Side-chain choices for a minibinder against the cyclin-dependent kinases regulatory subunit

This site on the cyclin-dependent kinases regulatory subunit asks a binder to cover greasy and aromatic side chains on a set of strands without stranding the charged and polar groups in the loops around them. Burying nonpolar surface usually helps, but a polar group that loses its water needs another partner. All structures and binding outcomes here come from a prediction model, not from measurement.

Target sequence: LNMSKKQIYYSDKYTDEEYEYRHVMLPKQMSKLVPTSHLMSEEEWRSLGVQQSQGWIHYMIHKPEPHILLFRRPLPKE

Starting binder, 83 residues: MSEKEIEEIVEKHTELLKKLSKKEIVEVLRKFKERYGLSEEEFHTFIVYAQMAVEGHASSEYYKMYFELVKELIEVIEEYLSR

Co-folded model of the target and the binder:
């Protein structure tokens, strides 16, 4: 069985005036697979097993713990 | 700082954050950002780790890196809770 998919954690969302945000935690062993030199495209983070709707942007690299992926997307307009 | 100090600050940070709603956590951290001049990166990092603490995923790396700022944050949270 594929244990890594059961270990991907998706946080609750929070918002500011422009964006909603969430973090996604990969298994810690996957830290080496996360690029430290560029923000991941949708194809890249989907290839790591992240499953979320379109529009999420990997907007910040957390170098001390790279397996914690920081995402945001624009809020819907009124 | 010792591992004991880290454990104490983790426990205190987590304990205080669990007294706040998800919206209040963002409010308190926004006040903290403004008062202490946090960058956008620091602000979002602090929110992520606050959520992790409440969710039971506390990480010692954050507390080691930001020990001084987390001590300040604890005071700000206590202030918020006591008003």
């Amino acid at each position: 069985l594929n244990m890594s998919k059961k270990q991907i954690y998706y946080s609750d969302k929070y918002t500011d005036e422009e964006y909603e945000y969430r973090h996604v935690m990969l298994p810690k062993q996957m830290s080496k697979l996360v690029p430290t030199s560029h923000l991941m495209s949708e194809e890249e983070w989907r290839s790591l097993g992240v499953q979320q709707s379109q529009g999420w942007i990997h907007y910040m690299i957390h170098k001390p713990e790279p397996h914690i992926l920081l995402f945001r997307r624009p809020l819907p307009k009124e | 700082m010792s591992e004991k100090e880290i454990e104490e600050i983790v426990e205190k940070h987590t304990e205080l954050l669990k007294k706040l709603s998800k919206k209040e956590i963002v409010e308190v951290l926004r006040k903290f950002k403004e008062r202490y001049g946090l960058s956008e990166e620091e602000f979002h990092t602090f929110i992520v780790y606050a959520q992790m603490a409440v969710e039971g995923h506390a990480s010692s790396e954050y507390y080691k890196m930001y020990f001084e700022l987390v001590k300040e944050l604890i005071e700000v949270i206590e202030e918020y809770l006591s008003r």

The binder lays its third helix across the strands, with its second and fourth helices and a loop at the edges. Each design is made from the running best and compared with it, beginning with this sequence.

Design 1 combines E41H and H44F. Binder Glu41 rests on target Met60, while binder His44 touches target Tyr14 and Tyr21 and hydrogen-bonds to the former. The result is a large predicted loss. No reliable pose emerges, so contacts cannot say which swap is responsible.

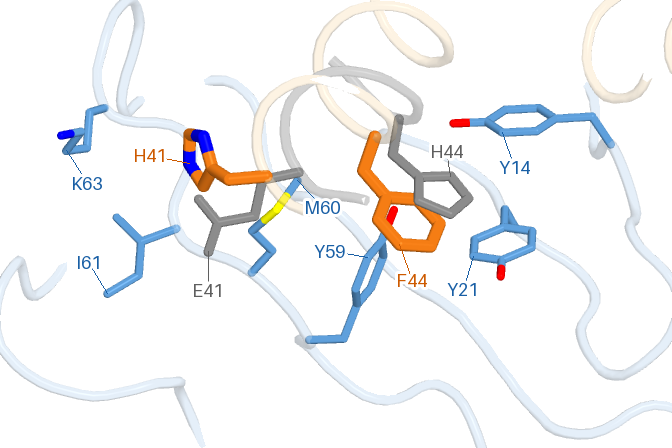
E41H and H44F near target Tyr14, Tyr21 and Met60, with old side chains gray, new ones orange and target residues blue. Throughout, dashed lines are the polar contacts of just the one model drawn; the description keeps to bonds found in a majority of the models.

Design 2 makes I47Q and E55D. Binder Ile47 lies against target Tyr14, and Glu55 both touches and hydrogen-bonds to target Tyr9. The pair is predicted to impair binding. Glutamine still reaches Tyr14, and aspartate keeps the bond to Tyr9 but not the packing. Binder His44 and Gln51 each lose a hydrogen bond too, suggesting a shifted helix.

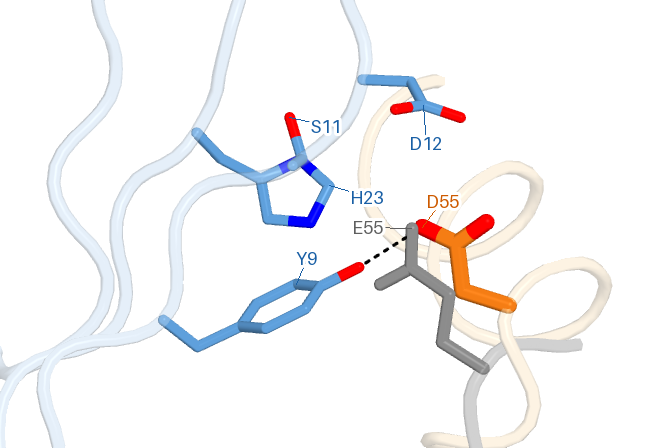
E55D beside target Tyr9, Ser11 and Asp12.

Design 3 tries H44E and Y49G, replacing the histidine on target Tyr14 and Tyr21 and a tyrosine that touches target Ile68 and hydrogen-bonds to His62 and Glu65. It is expected to be a weaker binder. The glutamate bonds to target Tyr14 and Tyr59, while glycine makes no lasting contact. Lost ring packing may matter, though neither swap is isolated.

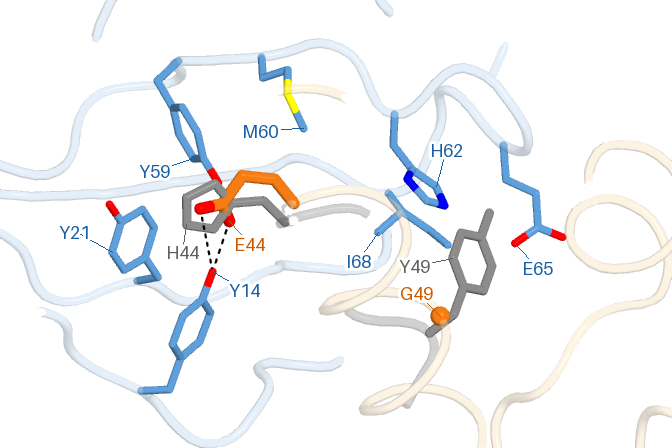
H44E and Y49G with target Tyr14, Tyr59, His62 and Glu65.

Design 4 pairs I47W, at the contact with target Tyr14, with M52D, whose methionine sits among target His23, Met25 and Ile68. Binding is predicted to suffer badly, and the binder's placement becomes uncertain. Burying a charge in that largely nonpolar patch is a plausible cost, as is tryptophan's bulk.

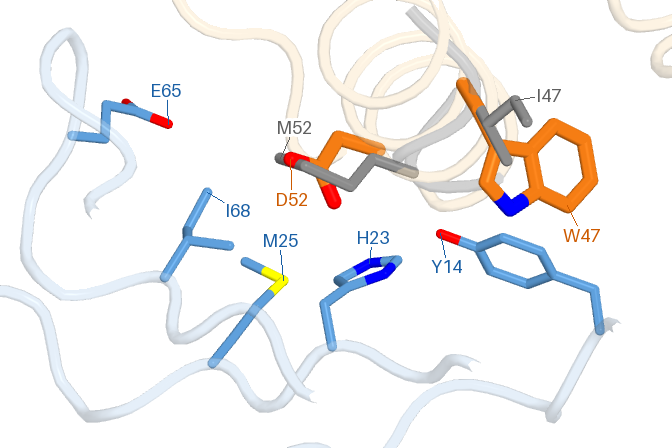
I47W and M52D with target Tyr14, His23, Met25 and Ile68.

Design 5 uses H44F and Y49W, changing the rings that hydrogen-bond to target Tyr14 and to target His62 and Glu65, respectively. This is a large predicted loss, with no dependable pose. H44F also appears in design 1, which casts suspicion on it without proving the case.

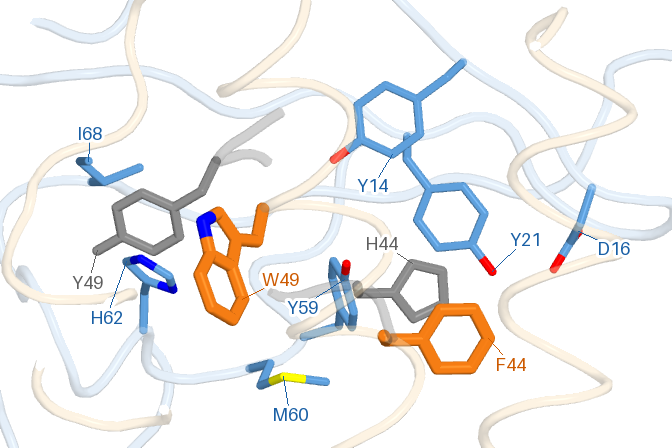
H44F and Y49W with target Tyr14, Tyr21 and His62.

Design 6 introduces V48T and Q51M. Binder Val48 sits on target His23 and Leu70, and Gln51 hydrogen-bonds to target His23 and the Asp12 backbone. It is expected to be a much stronger binder, and both swaps enter the running best. Threonine keeps valine's contacts, while methionine settles against target Tyr14. Binder His44 trades its Tyr14 bond for contact with target Met60, and binder Glu55 now touches target Ser11 and bonds to the Asp12 backbone. Perhaps covering the aromatic ring is worth more than glutamine's bonds, but the credit belongs to the pair.

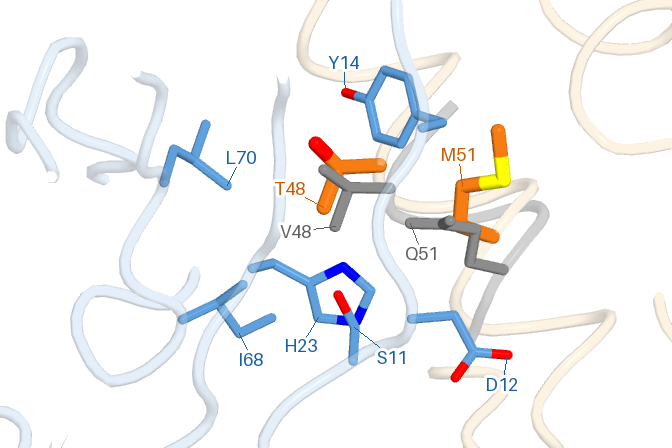
V48T and Q51M with target Asp12, Tyr14, His23 and Leu70.

Design 7 makes L38I, in a binder loop with no stable target contact, and E55I, at the glutamate bonded to target Tyr9 and the Asp12 backbone. A large predicted loss follows. Binder Ile38 stays off the target, and Ile55 touches Tyr9 but can form neither hydrogen bond, which is the likelier cause.

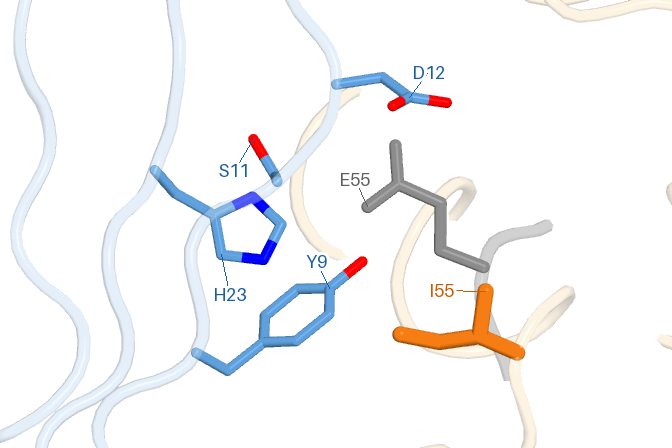
E55I with target Tyr9, Ser11 and Asp12.

Design 8 combines V26H and T48F. The valine touches target Tyr14, and the threonine touches target His23 and Leu70. The swaps are predicted to impair binding severely. Histidine meets target Asp16 instead, and phenylalanine spreads over target Met60, His62, Ile68 and Leu70. Despite those extra partners, the ring may be too big to let the helix seat properly.

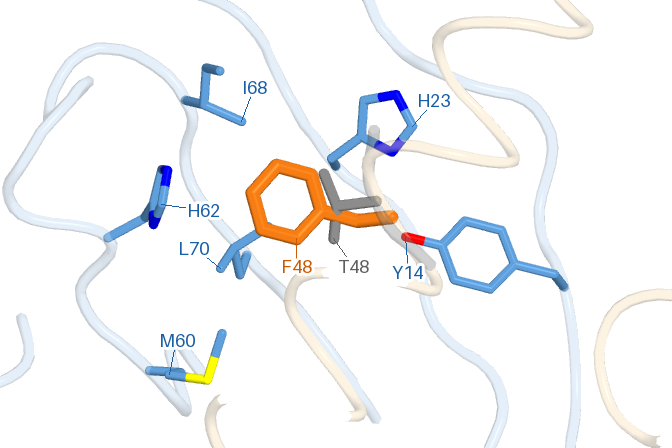
T48F among target His23, Met60, His62, Ile68 and Leu70.

Design 9 tries I47L, over target Tyr14, and T48I, over target His23 and Leu70. It is expected to be a weaker binder. Leucine keeps its partner, but isoleucine exchanges target His23 for His62. As with phenylalanine, a larger residue at binder position 48 leaves His23, hinting at limited room.

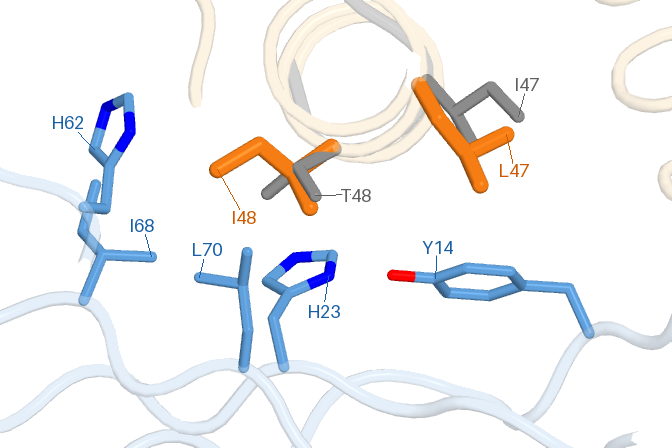
I47L and T48I with target Tyr14, His23, His62 and Leu70.

Design 10 carries V26K and M52Y, altering the valine on target Tyr14 and the methionine on target His23, Met25 and Ile68. The predicted loss is large. There is no trustworthy pose to inspect, but a rigid ring may not fit where methionine bends into place.

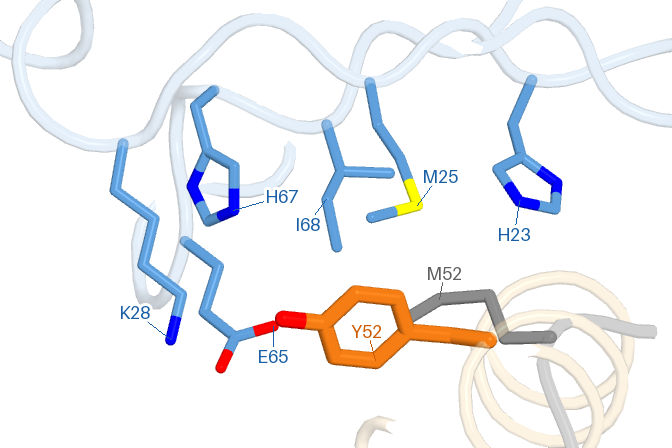
M52Y near target His23, Met25 and Ile68.

Design 11 applies M52I to that same methionine and E55I to the glutamate on target Tyr9, Ser11 and Asp12. It is expected to be a far weaker binder, and its docking is unresolved. Design 7 retains a pose with E55I, so branching at binder position 52 may add its own penalty.

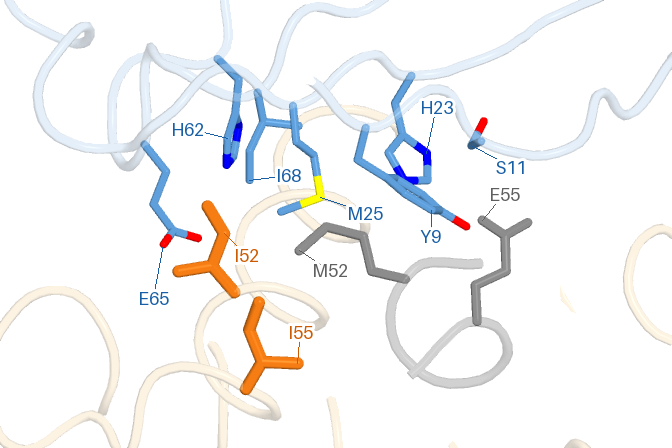
M52I and E55I laid onto the earlier design's pose, with target Tyr9, His23, Met25 and Ile68.

Design 12 makes H44I and M52H. In the running best, His44 nestles against target Tyr21, Tyr59 and Met60, and Met52 covers target His23, Met25 and Ile68. Binding is predicted to weaken sharply, with no settled placement. One position loses polarity and the other gains it, and either change could be the mismatch.

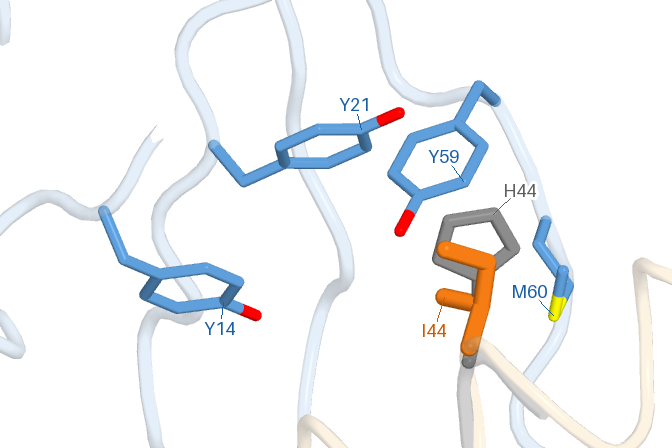
H44I with target Tyr14, Tyr21, Tyr59 and Met60.

Design 13 pairs M52V, on the strand patch around target Ile68, with E55K, at the bonds to target Tyr9 and Asp12. This gives a large predicted loss and no credible pose. Valine may be too short, and any attraction between lysine and Asp12 does not rescue the pair.

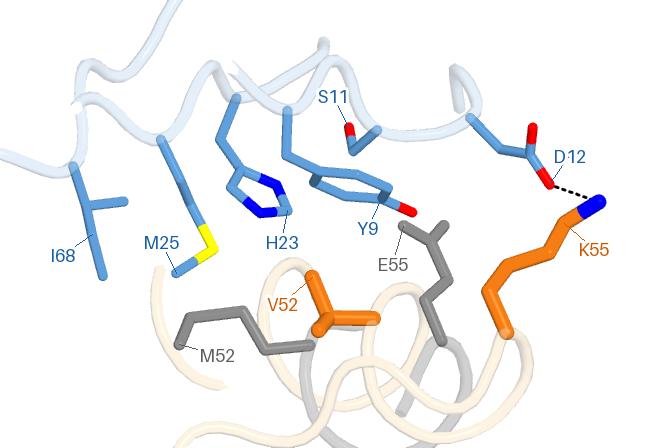
M52V and E55K with target Tyr9, Asp12, Met25 and Ile68.

Design 14 uses E41L and M51Y, whose old side chains touch target Met60 and Tyr14, respectively. Predicted binding is about unchanged, so the running best stays. Both contacts survive, and tyrosine also reaches target Asp12 as binder Glu55 lets go of it. The gains and losses may cancel.

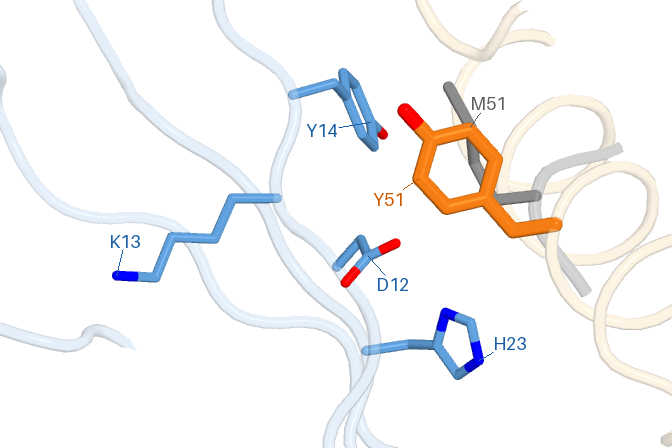
M51Y beside target Asp12, Tyr14 and His23.

Design 15 brings R30H and S59Y. Binder Arg30 only grazes target Asp16, and binder Ser59 hydrogen-bonds to target Glu65. The pair is predicted to impair binding greatly. Histidine remains marginal, while tyrosine lies against target Met25 and Glu65 without the bond. A small hydrogen-bonding residue probably suits this binder loop better.

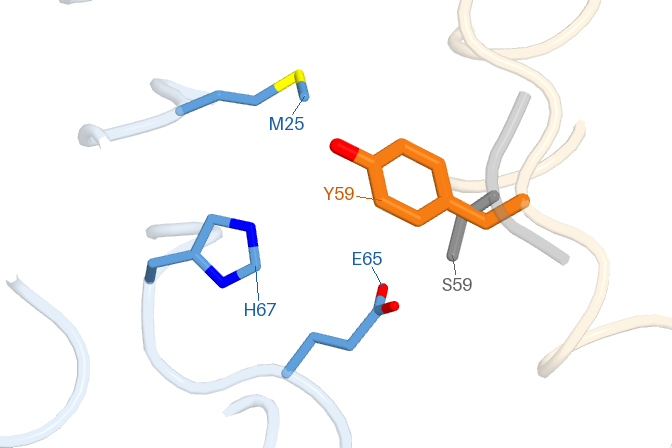
S59Y with target Met25, Glu65 and His67.

Design 16 combines E41D, on target Met60, with E55M, on target Tyr9, Ser11 and Asp12. It is expected to be a much weaker binder. Aspartate keeps Met60, but methionine retains only packing against Tyr9. Length without hydrogen bonding seems insufficient at binder position 55.

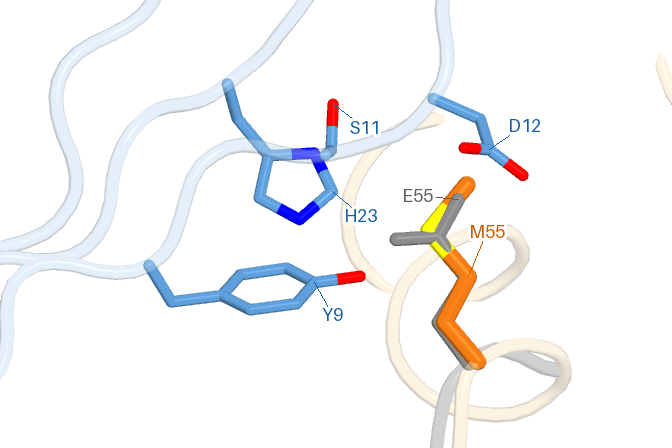
E55M with target Tyr9, Ser11 and Asp12.

Design 17 tries Y49H and E61Y. Binder Tyr49 bonds to target His62 and Glu65, and binder Glu61 touches that same Glu65. The prediction is essentially level, and neither swap is kept. Histidine preserves the His62 contact and the Glu65 bond, while the new tyrosine adds target Pro64, plausibly an even trade.

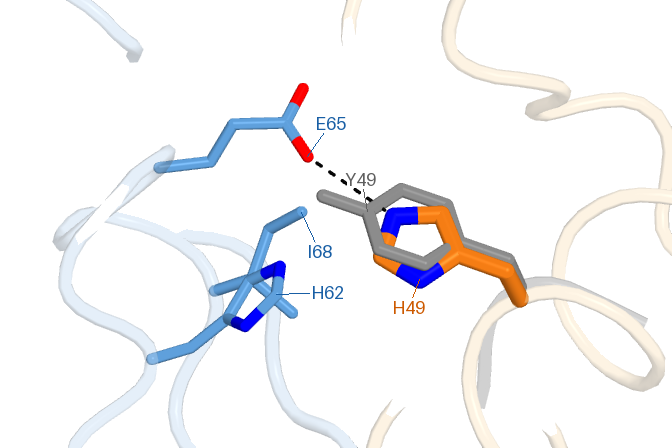
Y49H with target His62, Glu65 and Ile68.

Design 18 makes R30K, at the glancing contact with target Asp16, and Y49S, removing the ring from target His62, Glu65 and Ile68. It gives a predicted gain and becomes the running best. Lysine just brushes Asp16, and serine hardly reaches His62. Elsewhere, binder Glu41 gains a salt bridge to target Lys63 and binder Thr45 meets target Pro64, although binder Met52 leaves target Met25. The new residues' own contacts do not explain the gain; a smaller side chain may let the helix approach that target loop.

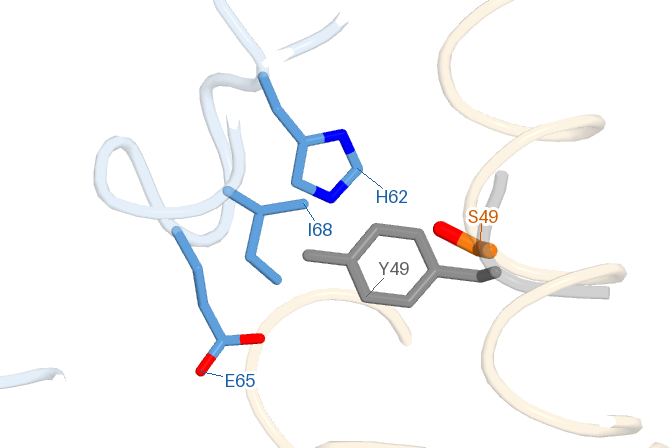
Y49S with target His62, Glu65 and Ile68.

The best design overall is design 18, which carries R30K, V48T, Y49S and Q51M and is expected to be a much stronger binder than the start.

Its sequence: MSEKEIEEIVEKHTELLKKLSKKEIVEVLKKFKERYGLSEEEFHTFITSAMMAVEGHASSEYYKMYFELVKELIEVIEEYLSR

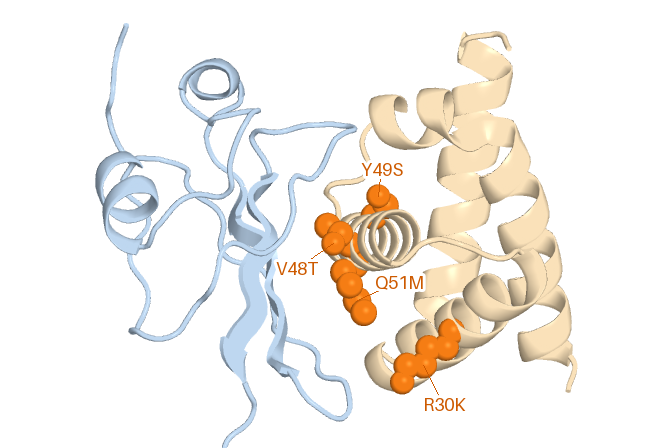
The final complex, with the target pale blue, the binder pale orange and side chains that differ from the start as orange spheres.

For this target, the predictions favor an interface carried by the binder's third helix, bearing in mind that every swap comes paired with another. At its center they favor flexible Met52 on target His23 and Ile68, compact Thr48 on target His23 and Leu70, and nonpolar Ile47 and Met51 over target Tyr14, with tyrosine apparently tolerated at 51. Around that core they favor binder His44 against target Tyr21, Tyr59 and Met60, binder Glu55 bonded to target Tyr9 and the Asp12 backbone despite the nearby like charge, and binder Ser59 bonded to target Glu65. Binder position 49 can be as small as serine, and glutamate at 41 can then pair with target Lys63.

The predictions disfavor designs that replace binder Met52 with charged, aromatic or branched residues, enlarge position 48, put a ring at 59, make 44 purely hydrophobic, or shorten or remove the acid at 55.